An exposed phenylalanine, ringed by hydrophobic side chains of the antibody, lay at the heart of this site on the cold shock-like protein CspA from Pseudomonadota. The binder was an antibody Fv, with its heavy (HC) and light (LC) chains each numbered sequentially. Nothing was measured at the bench: all structures and effects on binding were computed.

Target sequence: MATIGTVKFFNATKGFGFIQPQDQSKDVFVHISAVERAGMKTLTENQQVSFDIERGSDGRSSAVNLQAV

Starting Fv: VH: QVQLVQSGAEVKKPGASVKVSCKASGYTDDYLFFNWMRQAPGQGLEWMGWILNVGSLTTYADKFQGRVTFTLDTSISTAYMELSRLRSDDTAVYYCARPPTPTSRNMTLAIWGQGTLVTVSS VL: DVVMTQSPLSLPVTLGQPASISCRSSQSLLDSNGNNNLHWYLQKPGQSPQLLIYEGSNRFSGVPDRFSGSGSGTDFTLKISRVEAEDVGVYYCMQDLHPPDTFGQGTKLEIK

The two are predicted to dock like this:
């Protein structure tokens, strides 16, 4: 269920950012831990990524299983 | 337009706790990101930390670690800062602040609450 | 912690004259994307701080064009080309690149 999106921004100091899905649906939160698990140190504005959307226990969605495209 | 409205002034004795609220009005975004600062009388601004409603993320400045707790009530778009074991040098105006939107590229603190004076005296 | 040093700390100015405030940081505020994580605030008497300049040189929405920011890395300057009565207050620089976020000591601008 991979989604393609464009990194809207990523703040490595604060450890989070948002990805805009290609279908222009709601922006998806991404935590630095997901970036690190994908073997990356950071994300850059306008970077294209593939990801899955995981819904947390608080009902909020986040990007997981990131891959460069 | 987003506004941040804080709870009213408080007078506390040393050793007590205080909980300051910060309600976002005009805000419809699912993501809540709040920073907390304080300003002692006649002095400059001091950053205390931030909270984000996604991933249960909090960051506390080391100076306040163990005494401050940030919480959120997302159903009413309200952030809380609780400071315990108060002393006289905790007397300050406490501010909440946030960026214009939580998903904007500009993460700079553009929107500030009106401030909450907390006075700690015997 | 990153130390933010402002000068001057007190700035009496005649109406209509220029003003300049310096901010130096103990560490570079330039991030890996080439952005300076240095912001300027004005706190008018009895008010909350208000954002003037973000990321070194970008004027926030609604801020008059007589305000400008310049500098990079560790040395930053806020300039007011013609001081008006409404500019009275305390000016703070602030960094958010290196936790904890830190503010300068403030520069109190007053009209002579």
């Amino acid at each position: 269920m991979a989604t393609i999106g464009t990194v809207k921004f990523f703040n490595a100091t604060k450890g989070f950012g948002f990805i805009q899905p290609q279908d222009q649906s709601k922006d998806v939160f991404v935590h630095i831990s997901a970036v690190e698990r994908a073997g990356m140190k950071t994300l850059t504005e306008n970077q294209q990524v593939s990801f899955d959307i995981e819904r947390g226990s608080d009902g909020r969605s986040s990007a997981v299983n990131l891959q460069a495209v | 337009q987003v506004q941040l409205v804080q709870s009213g002034a408080e007078v506390k004795k040393p050793g007590a706790s205080v909980k300051v609220s910060c309600k976002a009005s005009g805000y419809t975004d699912d993501y809540l990101f709040f920073n907390w600062m304080r300003q002692a009388p006649g002095q400059g601004l001091e950053w205390m930390g931030w909270i984000l409603n996604v991933g249960s993320l909090t960051t506390y400045a080391d100076k306040f670690q163990g005494r401050v707790t940030f919480t959120l009530d997302t159903s009413i778009s309200t952030a809380y800062m609780e400071l315990s074991r108060l002393r006289s040098d905790d007397t300050a105006v406490y501010y909440c602040a946030r960026p214009p939107t939580p998903t904007s590229r500009n993460m700079t603190l553009a929107i500030w609450g009106q401030g909450t004076l907390v006075t700690v005296s015997s | 912690d990153v130390v933010m040093t402002q000068s001057p700390l007190s700035l009496p100015v005649t109406l209509g004259q220029p003003a300049s405030i310096s901010c130096r940081s103990s560490q570079s505020l330039l991030d890996s994307n080439g952005n300076n994580n240095l912001h300027w605030y004005l706190q008018k008497p009895g008010q909350s701080p208000q954002l003037l300049i973000y990321e070194g040189s970008n004027r926030f929405s609604g801020v008059p064009d007589r305000f400008s920011g310049s500098g990079s890395g560790t040395d930053f300057t806020l300039k007011i080309s013609r001081v008006e009565a409404e500019d009275v207050g305390v000016y703070y620089c602030m960094q958010d690149l290196h936790p904890p976020d830190t503010f300068g000591q403030g520069t109190k601008l007053e009209i002579k």

That phenylalanine, CspA Phe16, formed an aromatic patch with Phe9, Phe18 and Phe29, which the three HC loops covered. Around it, HC Asp30, HC Arg105 and LC Asp96 made salt bridges with CspA Lys26, Glu45 and Lys14, respectively. This Fv was the first reference, meaning the best design so far.

## Candidate 1: HC N53D

HC N53D replaced a CDR-H2 asparagine that only grazed CspA Asp58 and Arg60. Predicted binding was essentially unchanged, and the mutation was not kept. The aspartate formed a salt bridge with Arg60, while HC Phe33 lost contact with CspA Phe16, so gain and loss may have cancelled.

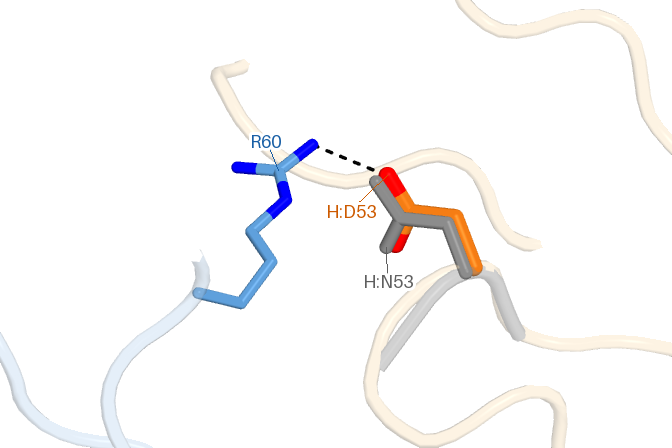
HC N53D beside CspA Arg60, with the old side chain in gray, the new one in orange and the target in blue. These views use one predicted model apiece and draw its polar contacts as dashes; the text follows the consensus of the predictions, so the two can differ.

## Candidate 2: HC P100L and R105P

Both mutations lay in CDR-H3. HC Pro100 had no stable contact with the target, whereas HC Arg105 rested on CspA Phe9 and paired with Glu45. Together they were predicted to weaken binding. Neither new residue held a target contact, and HC Phe33 came away from CspA Lys14. Losing the arginine was a plausible cause, though this pair could not separate the two effects.

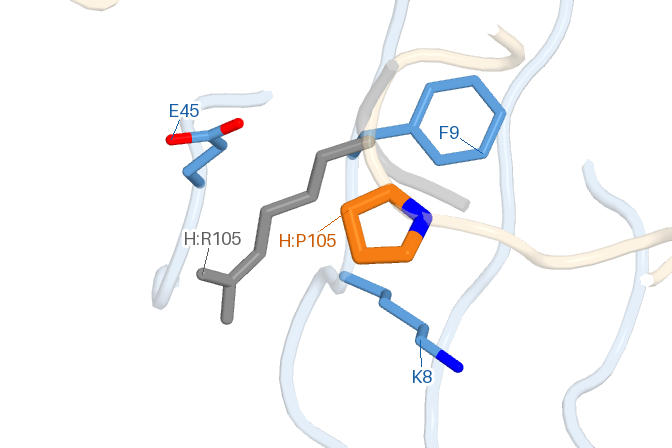
HC R105P with CspA Lys8, Phe9 and Glu45.

## Candidate 3: HC M107L

HC M107L changed the CDR-H3 methionine that lay against CspA Phe9, Lys14 and Phe16. The predicted effect was positive, and this candidate became the reference.

Leucine kept those partners and added CspA Asn11. Elsewhere, HC Tyr31 reached CspA Phe29 and Arg60, and HC Asn53 settled against Arg60, although HC Thr103 lost a hydrogen bond to CspA Lys8. The shorter, branched side chain may have let the loops sit closer to the aromatic patch.

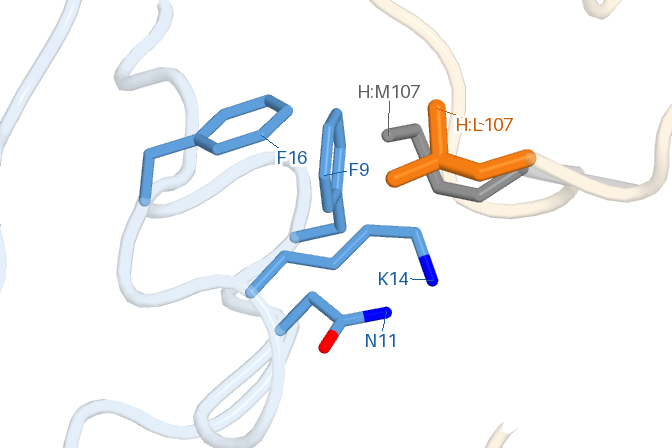
HC M107L among CspA Phe9, Asn11, Lys14 and Phe16.

## Candidate 4: HC R105P and LC N33K

HC R105P removed the arginine that touched CspA Phe9 and Glu45, and LC N33K changed a CDR-L1 residue with no lasting target contact. This combination was predicted to weaken binding. The lysine hydrogen-bonded to the backbone of CspA Phe10, but the proline only brushed the arginine's partners. HC Thr103 traded its backbone hydrogen bond to CspA Lys8 for simple packing, and HC Tyr31 left CspA Arg60. The new bond apparently could not offset these losses.

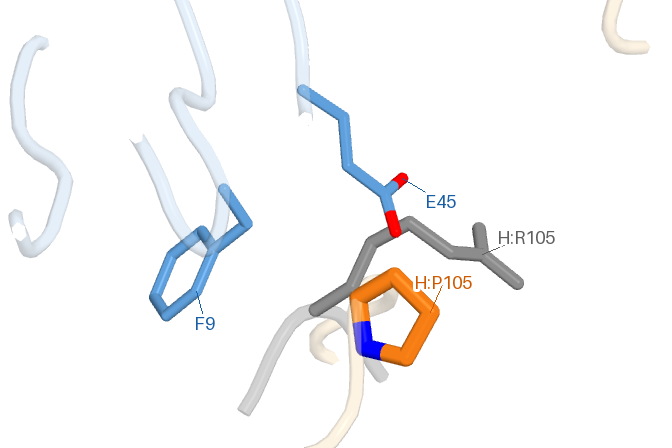
HC R105P next to CspA Phe9 and Glu45.

## Candidate 5: HC R105P

Here HC R105P stood alone, again replacing the side chain that spanned CspA Phe9 and Glu45. Its predicted effect was negative. Proline made only glancing contact with CspA Lys8, Phe9 and Glu45, and the other contacts held. The cost therefore seemed local: proline lacks arginine's reach and charge, and it also constrains the backbone.

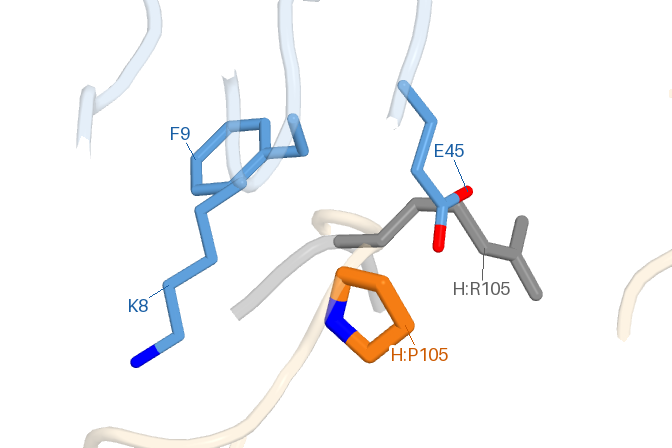
HC R105P facing CspA Lys8, Phe9 and Glu45.

## Candidate 6: HC N53S

HC N53S shortened the asparagine that now leaned on CspA Arg60. The mutation was predicted to weaken binding. Serine scarcely reached CspA Asp58 and Arg60, suggesting that it gave up the packing without offering any charge attraction in return.

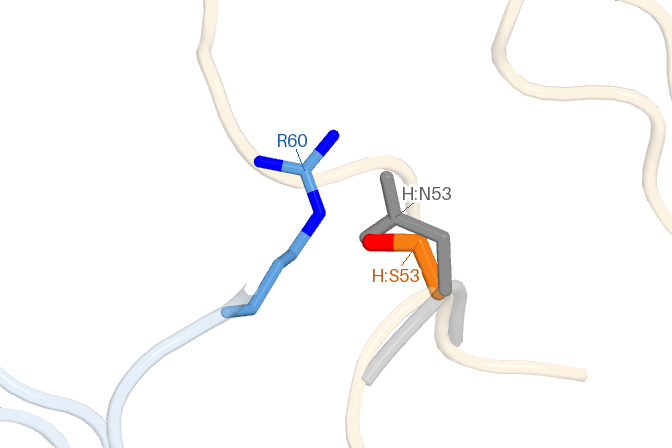
HC N53S beside CspA Arg60.

## Candidate 7: HC S104L

HC S104L enlarged a CDR-H3 serine that skimmed CspA Lys8 and Phe9. The predicted effect was negative. Leucine found CspA Phe18, but HC Tyr31 and Asn53 both lost CspA Arg60, and the backbone hydrogen bond from HC Thr103 to CspA Lys8 disappeared. Making room for the new hydrophobic contact probably displaced more useful ones.

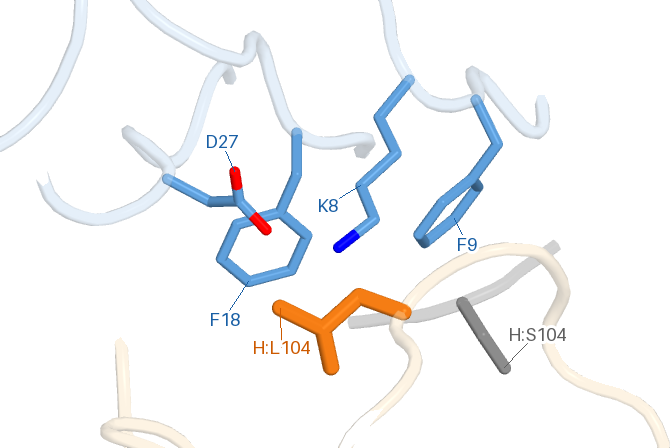
HC S104L with CspA Lys8, Phe9, Phe18 and Asp27.

## Candidate 8: HC F33Y and S104I

HC F33Y added a hydroxyl to the CDR-H1 ring lying on CspA Lys14 and Phe16, while HC S104I replaced the serine near CspA Lys8 and Phe9. Binding was predicted to weaken.

The tyrosine kept only Phe16, the isoleucine met Phe9, and LC Asp101 gained a salt bridge with Lys14. HC Tyr31 lost CspA Phe29 and Arg60, and HC Thr103 again lost its backbone bond to Lys8. The resemblance to candidate 7 suggested that bulk at HC 104 contributed, but neither mutation was isolated.

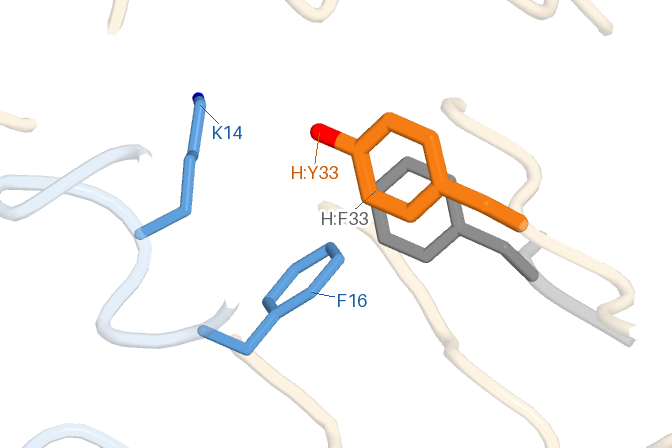
HC F33Y against CspA Lys14 and Phe16.

## Candidate 9: HC P102N

HC P102N replaced a CDR-H3 proline in faint contact with CspA Phe9, Phe16 and Phe18. It had a negative predicted effect. Asparagine retained just a light touch on Phe9. A polar amide was probably a poor match for this cluster of nonpolar rings.

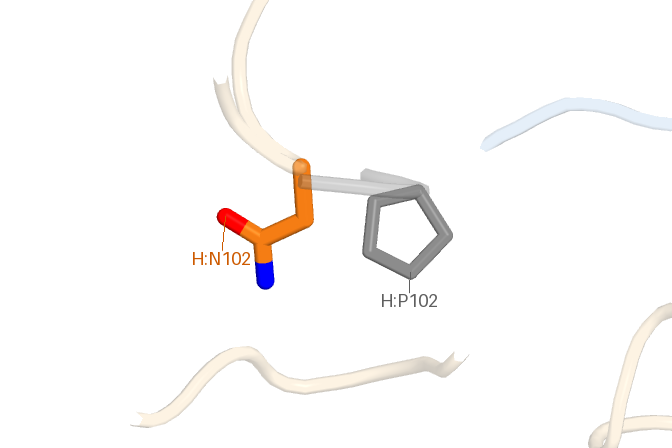
HC P102N, with no CspA residue near enough to be drawn.

## Candidate 10: HC L107F

HC L107F put a ring in place of the leucine nestled among CspA Phe9, Asn11, Lys14 and Phe16. This was predicted to weaken binding greatly. Phenylalanine touched the same residues, yet LC Asp96 lost its salt bridge with Lys14 and HC Asn53 parted from CspA Arg60. The contacts hardly explained so large a drop, though the ring may have been too bulky to seat well.

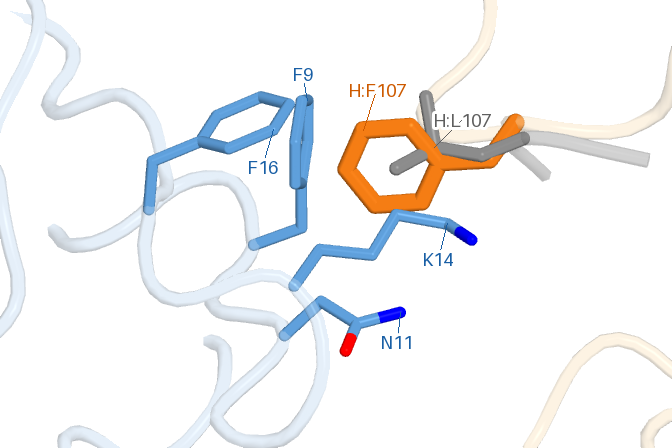
HC L107F among CspA Phe9, Asn11, Lys14 and Phe16.

## Candidate 11: HC Y31L and F33K

Two CDR-H1 rings were exchanged at once: HC Tyr31, which touched CspA Phe18, Phe29 and Arg60, and HC Phe33, which touched CspA Lys14 and Phe16. The predicted effect was strongly negative. The complex could not be modelled reliably, so the new contacts were unknown. Lost aromatic packing, or a positive charge placed near Lys14, could have been responsible.

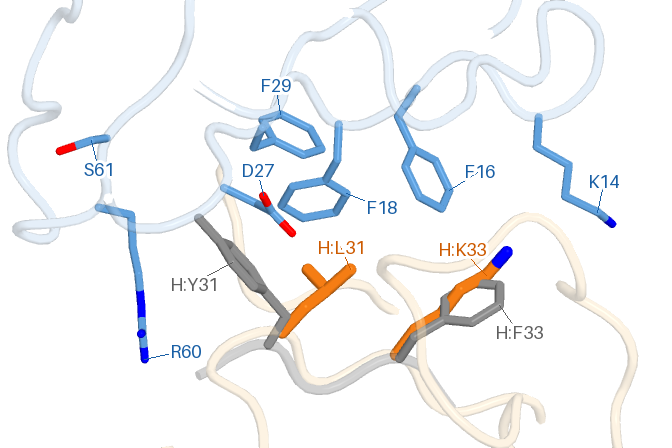
HC Y31L and F33K with CspA Lys14, Phe16, Phe18, Asp27, Phe29, Arg60 and Ser61.

## Candidate 12: HC R105I

HC R105I put a branched hydrophobic residue where arginine met CspA Phe9 and Glu45. It was predicted to weaken binding. Isoleucine lay against CspA Lys8 instead, HC Thr103 lost its backbone bond to that lysine, and HC Asn53 lost CspA Arg60. As with proline, a short, uncharged side chain seemed unable to stand in for arginine.

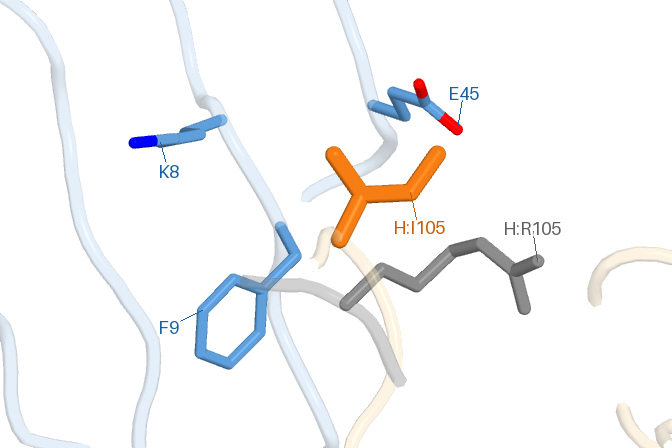
HC R105I near CspA Lys8, Phe9 and Glu45.

## Candidate 13: HC N53D and G55E

These mutations brought two acidic residues into CDR-H2, where HC Asn53 rested on CspA Arg60 and HC Gly55 grazed CspA Asp58. The pair was predicted to strengthen binding, and both joined HC M107L in the reference.

The aspartate formed a salt bridge with Arg60. The glutamate made a backbone hydrogen bond to Asp58, despite bringing like charges close together. HC Tyr31 lost CspA Phe29, and HC Leu107 lost CspA Asn11. The new polar links may have anchored the loop jointly. HC N53D alone had been neutral in an earlier background, and G55E was never tried alone, so neither could take sole credit.

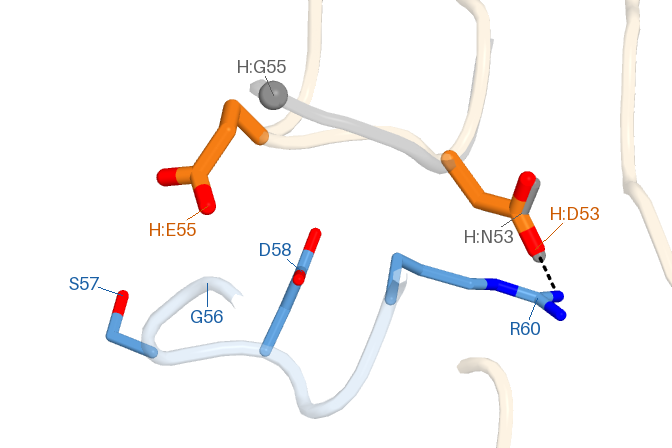
HC N53D and G55E beside CspA Gly56, Ser57, Asp58 and Arg60.

## Candidate 14: HC V54F and P102Y

Aromatic rings replaced HC Val54, which sat on CspA Phe29 and Arg60, and HC Pro102, which skimmed CspA Phe9, Phe16 and Phe18. Their predicted effect was negative. The phenylalanine kept valine's partners, while the tyrosine found no stable contact. HC Arg105 regained a salt bridge with CspA Glu45, absent in the reference, and HC Leu107 recovered CspA Asn11. Despite those gains, one or both rings may have been too large to fit well.

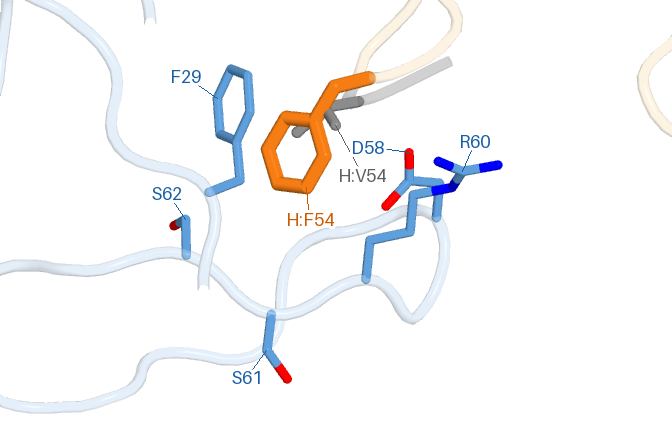
HC V54F with CspA Phe29, Asp58, Arg60, Ser61 and Ser62.

## Candidate 15: HC P102V

HC P102V changed the same proline at the fringe of CspA Phe9, Phe16 and Phe18. Binding was predicted to strengthen, and the mutation entered the reference. Valine packed against Phe16 and Phe18, and HC Leu107 regained CspA Asn11, although HC Phe33 lost Phe16. A compact hydrophobic side chain seemed to fill a space that proline, asparagine and tyrosine had not.

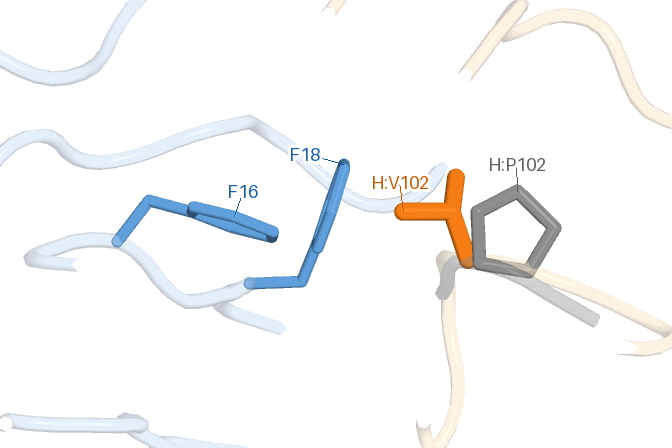
HC P102V with CspA Phe16 and Phe18.

## The resulting design

Candidate 15 was the best overall, carrying HC N53D, G55E, P102V and M107L. It was predicted to bind far more strongly than the starting Fv, and its interface was modelled with confidence.

Final Fv: VH: QVQLVQSGAEVKKPGASVKVSCKASGYTDDYLFFNWMRQAPGQGLEWMGWILDVESLTTYADKFQGRVTFTLDTSISTAYMELSRLRSDDTAVYYCARPPTVTSRNLTLAIWGQGTLVTVSS VL: DVVMTQSPLSLPVTLGQPASISCRSSQSLLDSNGNNNLHWYLQKPGQSPQLLIYEGSNRFSGVPDRFSGSGSGTDFTLKISRVEAEDVGVYYCMQDLHPPDTFGQGTKLEIK

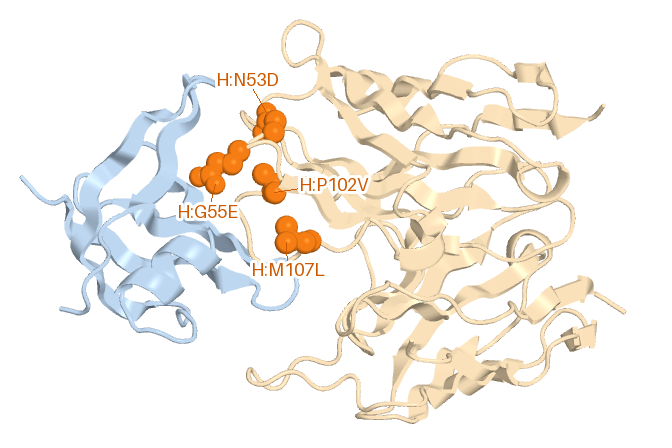
The whole final complex, with CspA in pale blue, the Fv in pale orange and the side chains that differ from the start as orange spheres.

## What the predictions favored

Over the aromatic patch of CspA, the predictions favored compact aliphatic residues: valine at HC 102 and leucine at HC 107. Around them, HC Tyr31, Phe33, Trp50, Leu52 and Val54 together covered CspA Lys14, Phe16, Phe18, Phe29 and Arg60.

At the rim, they favored the acidic pair HC Asp53 and Glu55 facing CspA Arg60 and Asp58. HC Asp30 stayed paired with CspA Lys26, and backbone hydrogen bonds tied HC Thr103 to CspA Lys8 and LC Leu97 to CspA Thr13. Arginine was preferred at HC 105, perhaps for its reach across CspA Phe9, since its salt bridge was absent from the final model.

The predictions disfavored proline or isoleucine at HC 105, serine at HC 53, asparagine at HC 102 and added bulk at HC 104, as well as rings at HC 54 and 102 together. The largest predicted penalties came from phenylalanine at HC 107 and from replacing HC Tyr31 and Phe33 at once.